Scientist: The target is a Zoogloeaceae nuclease, an SNase domain protein, with this sequence: MTGYAAAALFTLGSLQTSSAYELTGRIISIADGDTVTLLDANLQQHKIRLSGIDAPERRQPFGNRSRLHLGALVFGRQVTADCPKTDRYNRAVCRLEVDGVDANLAQIEAGMAWHYKDYAREQRAPDRRRYAQAEDEARQSRRGLWADRAPVAPWDFRKARKNTPR

The starting design is a nanobody: QVQLVESGGGLVQPRGSLRLSCAASGFSPKIRFMSWYRQAPGKEREMVSTIIIKDNSANYSDSVKGRFTISRDNAKNTVYLHMNSLKPEDTAVYYCNAVFYFEFPWGQGTQVTVSS

How does it sit on the target?

Colleague: It lies against the target's helix around Leu68 and the stretch from Phe75 to Arg77, numbering each chain sequentially rather than by an antibody scheme. The binder's framework residues Tyr37, Arg45 and Trp106 gather around Leu68, while its Glu44 forms salt bridges with the target's Arg58 and Arg67. CDR1 and CDR2 meet at Arg77, and CDR3 reaches both the helix and the target's Glu109 and Arg143. These structures, like all the binding effects we discuss, are computed predictions, not measurements.

Scientist: What does Asn59→Tyr do in the binder's CDR2?

Colleague: Predicted binding is much weaker. Asn59 rests against the target's Gly76 and hydrogen-bonds to its backbone. The mutant has no reliably placed complex, so its contacts are unknown, but an aromatic ring may be too bulky this close to the target's main chain.

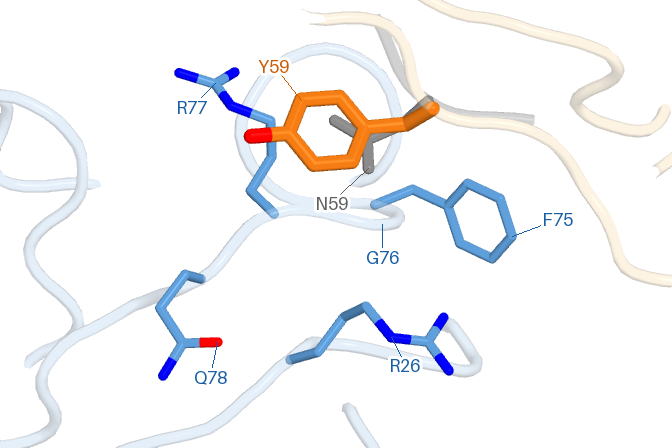
Asn59→Tyr near the target's Phe75, Gly76 and Arg77, with the old side chain gray, the new one orange and target residues blue. In every panel, a dashed line is a polar contact in that particular model; the text counts only contacts that most of the models share.

Scientist: And Phe104→Leu, in CDR3?

Colleague: That mutant is a far poorer predicted binder. Phe104 lies across Leu68, His69 and Ala72 of the target's helix. Leucine is still hydrophobic but may be too small to cover that patch, although the mutant's placement is too uncertain to tell.

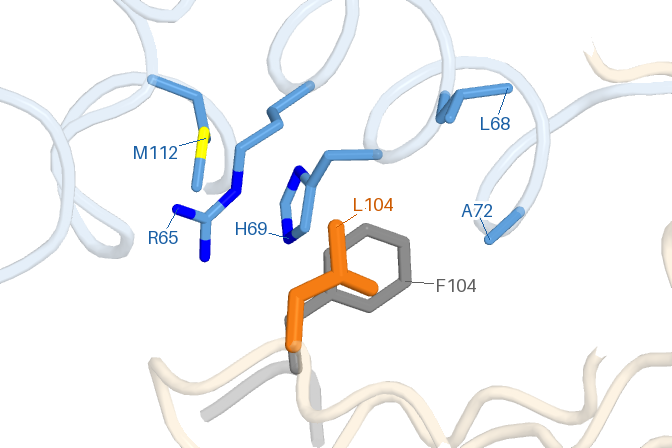
Phe104→Leu beside the target's Leu68, His69 and Ala72.

Scientist: What about Phe102→Leu, in the same loop?

Colleague: It is predicted to impair binding. Phe102 touches the target's Glu109 and Arg143, whereas leucine reaches only Glu109. Aromatic rings often pack well against arginine, so losing that contact is a plausible cause.

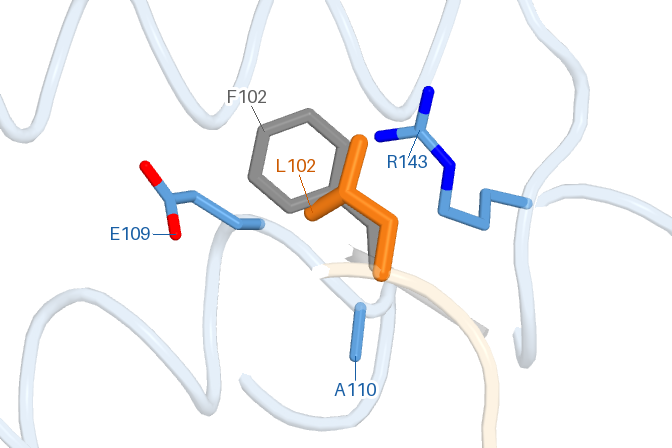
Phe102→Leu with the target's Glu109, Ala110 and Arg143.

Scientist: How does Asn59→Asp fare?

Colleague: It gives a large predicted loss, with no dependable binding position. Aspartate is about the size of asparagine, so bulk is an unlikely cause. It adds a negative charge and removes the amide's hydrogen-bond donor, which may suit the backbone of the target's Gly76 poorly.

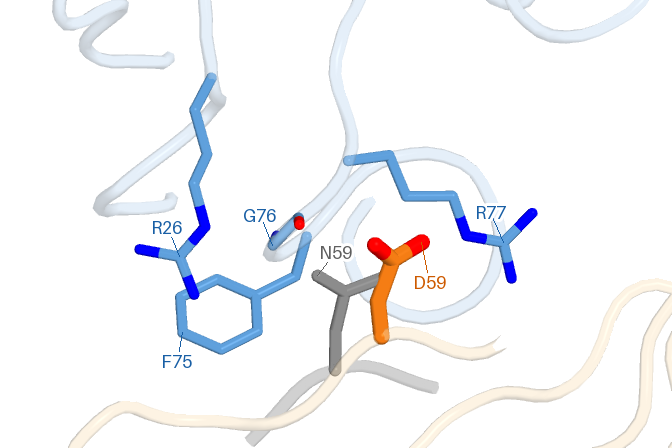
Asn59→Asp near the target's Phe75, Gly76 and Arg77.

Scientist: And Asn59→Ser?

Colleague: Predicted binding is much stronger, and this mutant becomes the parent sequence for further replacements. Like asparagine, serine touches the target's Gly76 and hydrogen-bonds to its backbone, so the contacts alone don't explain the gain. Perhaps a shorter neutral side chain makes that bond with less crowding.

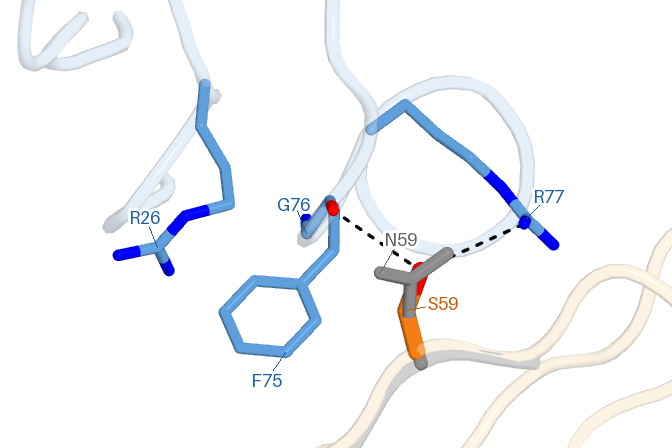
Asn59→Ser near the target's Phe75, Gly76 and Arg77.

Scientist: With Ser59 in place, what does Phe104→Leu do?

Colleague: It is again predicted to impair binding severely. This time the contacts can be read: leucine keeps the target's His69 but loses Leu68 and Ala72. That suggests the broad ring is needed to reach the nonpolar part of the helix.

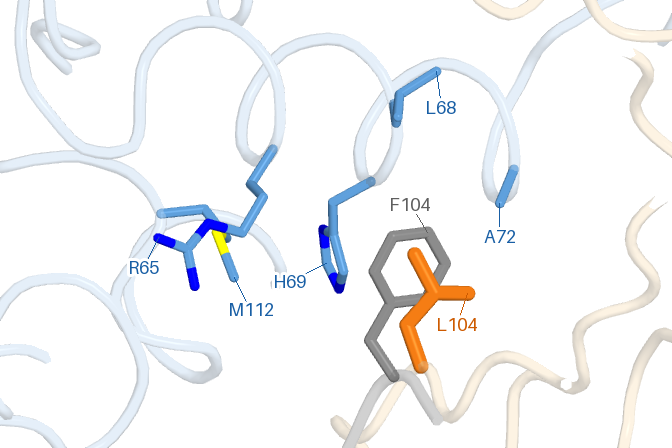
Phe104→Leu with the target's Arg65, Leu68, His69 and Ala72.

Scientist: What happens with Ile52→Thr, in CDR2?

Colleague: Predicted binding is essentially unchanged, so the parent sequence keeps Ile52. Isoleucine leans against the target's Arg77, while threonine hydrogen-bonds to it. The polar contact may roughly repay the lost packing.

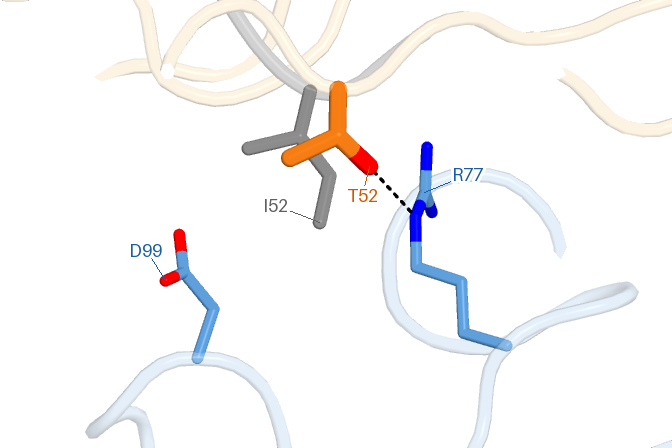
Ile52→Thr beside the target's Arg77 and Asp99.

Scientist: And Phe104→Gly?

Colleague: The predicted loss is large. Glycine has no side chain to cover the target's Leu68, His69 and Ala72, and makes no lasting contact. The binder's Tyr37 also loses its hydrogen bond to Ala72, and its Arg45 no longer packs against Leu68. New contacts, including a salt bridge from the binder's Glu103 to the target's Arg65, apparently cannot compensate.

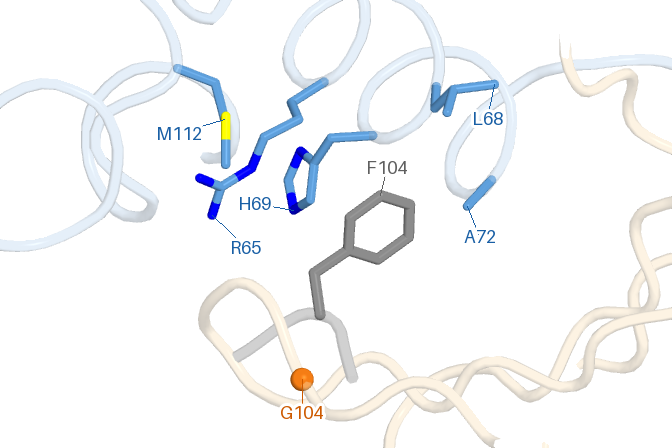
Phe104→Gly with the target's Arg65, Leu68, His69 and Ala72.

Scientist: What does Asn56→Gly do in CDR2?

Colleague: It makes a better predicted binder, and Gly56 joins Ser59 in the parent sequence. Neither asparagine nor glycine touches the target consistently here, though the binder's Phe33 gains a contact with the target's Asp99. Glycine's backbone freedom might let the loop settle differently, but no direct contact explains the result.

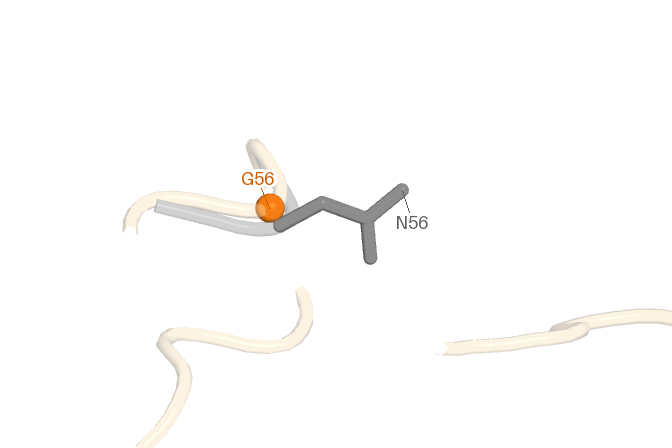
Asn56→Gly, with no target residue close enough to be drawn.

Scientist: How about Ile52→Tyr?

Colleague: Predicted binding is far weaker. Tyrosine lies against the target's Asp99 instead of Arg77. The binder's Ser57 picks up a hydrogen bond to Arg77, but its Thr50 loses one, and its Arg32 and Phe33 lose their packing against the target's Val101 and Asp99, respectively. The large ring seems to disrupt its neighbors.

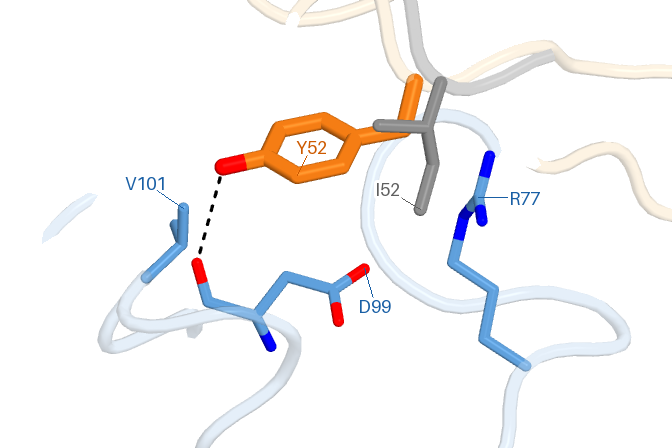
Ile52→Tyr among the target's Arg77, Asp99 and Val101.

Scientist: And Ile52→Thr on the current parent sequence?

Colleague: It is predicted to improve binding, and Thr52 is carried forward. Threonine again trades packing for a hydrogen bond to the target's Arg77. Now the binder's Thr50 also packs against that arginine, although its Lys54 loses a salt bridge to the target's Asp99. Only Gly56 distinguishes this mutant from the earlier threonine one, so the benefit appears to depend on the surrounding loop.

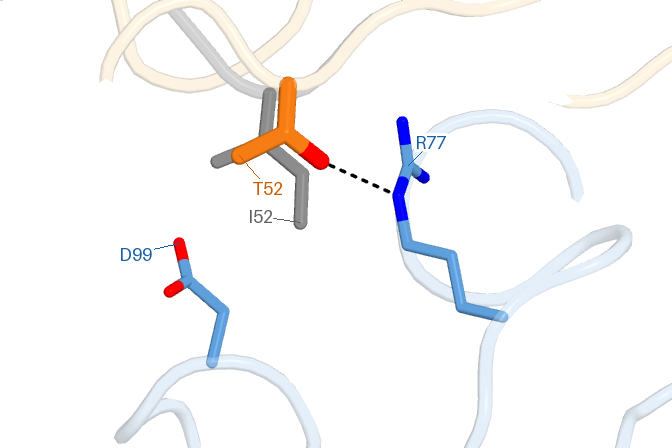
Ile52→Thr with the target's Arg77 and Asp99.

Scientist: What does Phe33→Tyr do in CDR1?

Colleague: Predicted binding stays about level, and Phe33 remains. Both rings contact the target's Leu73 and Arg77. Tyrosine turns the packing against its Asp99 into a hydrogen bond, but the binder's Arg32 loses its salt bridge and hydrogen bond to that residue. The changes may cancel.

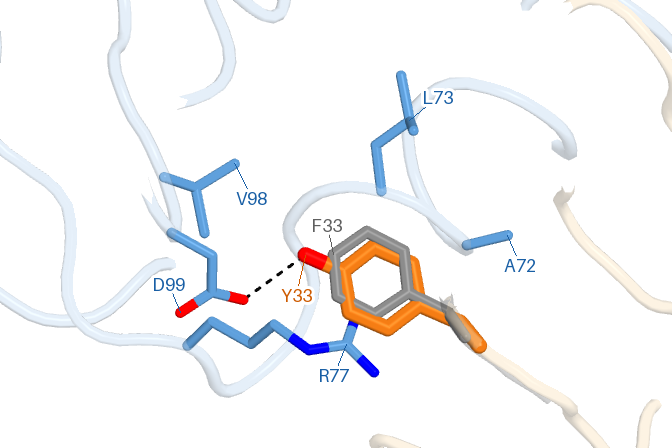
Phe33→Tyr near the target's Leu73, Arg77 and Asp99.

Scientist: And Phe104→Glu?

Colleague: That is a much poorer predicted binder. Like leucine, glutamate keeps the target's His69 and gives up Leu68 and Ala72. A charged carboxylate is probably a poor substitute for a ring over those nonpolar side chains.

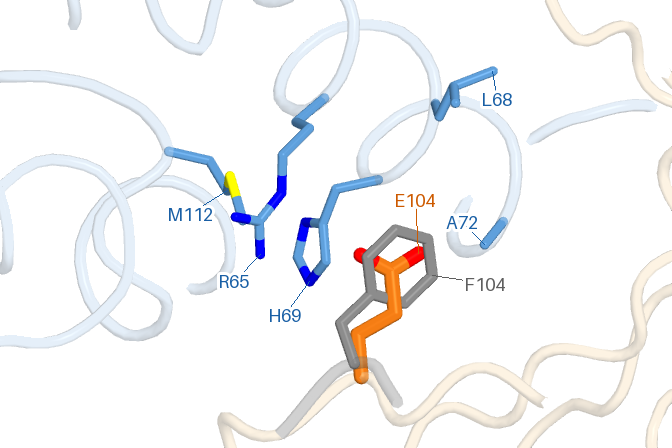
Phe104→Glu beside the target's Leu68, His69 and Ala72.

Scientist: What about Phe102→Tyr?

Colleague: There is little predicted difference, so the parent sequence keeps Phe102. Tyrosine preserves the contacts with the target's Glu109 and Arg143. Taken with the leucine mutant, this suggests that the ring matters and the hydroxyl adds little.

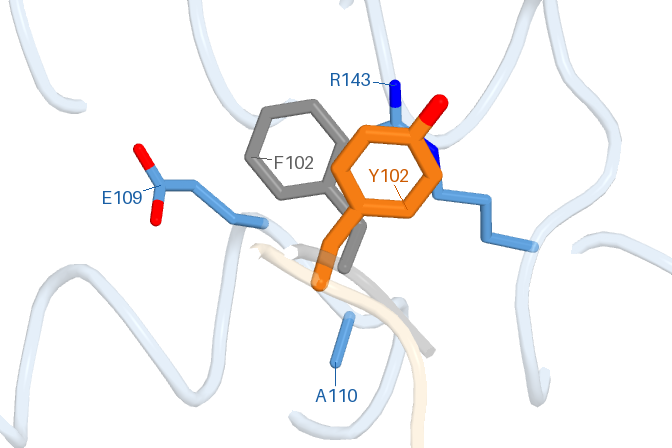
Phe102→Tyr with the target's Glu109, Ala110 and Arg143.

Scientist: How does Ser59→Arg fare?

Colleague: It brings a large predicted loss. Arginine still touches the target's Gly76 and bonds to its backbone. However, the binder's Thr50 stops packing against the target's Arg77, and the binder's Arg32 loses its salt bridge and hydrogen bond to Asp99. Accommodating the long, charged side chain may shift the surrounding interface.

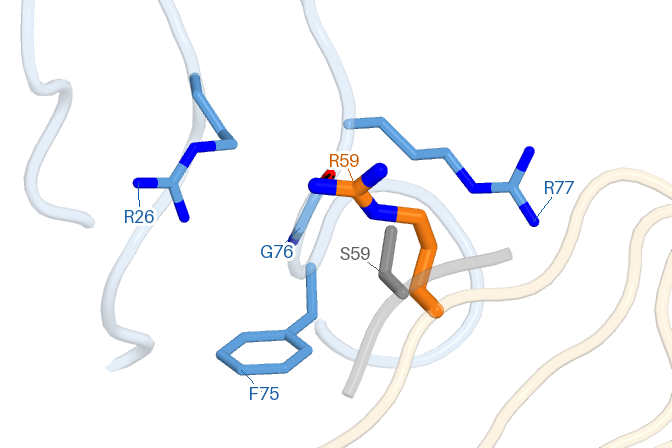
Ser59→Arg near the target's Arg26, Gly76 and Arg77.

Scientist: Which design comes out best overall?

Colleague: The one carrying Ile52→Thr/Asn56→Gly/Asn59→Ser. It is a far better predicted binder than the starting design, and its interface is modelled with confidence. Its sequence is: QVQLVESGGGLVQPRGSLRLSCAASGFSPKIRFMSWYRQAPGKEREMVSTITIKDGSASYSDSVKGRFTISRDNAKNTVYLHMNSLKPEDTAVYYCNAVFYFEFPWGQGTQVTVSS

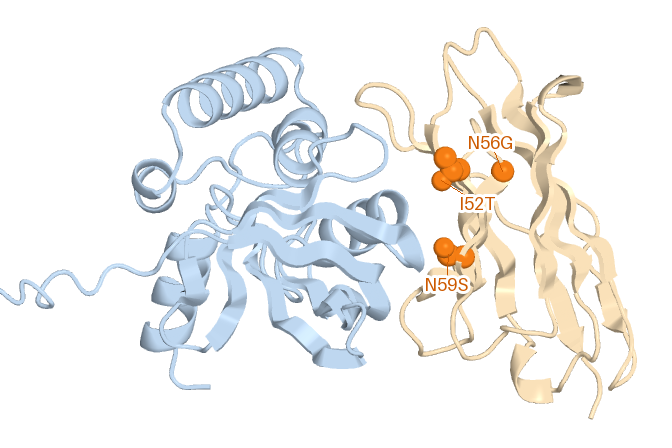
The whole final complex, with the target pale blue, the binder pale orange and Ile52→Thr/Asn56→Gly/Asn59→Ser as orange spheres.

Scientist: So what does this target want from a binder?

Colleague: The predictions favor aromatic rings in CDR3: phenylalanine at 104 across the target's Leu68, His69 and Ala72, and phenylalanine or tyrosine at 102 against its Glu109 and Arg143. Either ring also serves at binder position 33. The framework's Tyr37, Glu44, Arg45 and Trp106 contact the helix in the final design too, though no replacement tests them.

In CDR2, they favor small, neutral residues: serine at 59 against the backbone of the target's Gly76, glycine at 56 and, with that glycine present, threonine at 52 joining Thr50 in hydrogen-bonding to the target's Arg77. They argue against bulk or charge at 59, a large ring at 52, and giving up the ring at 102 or especially 104.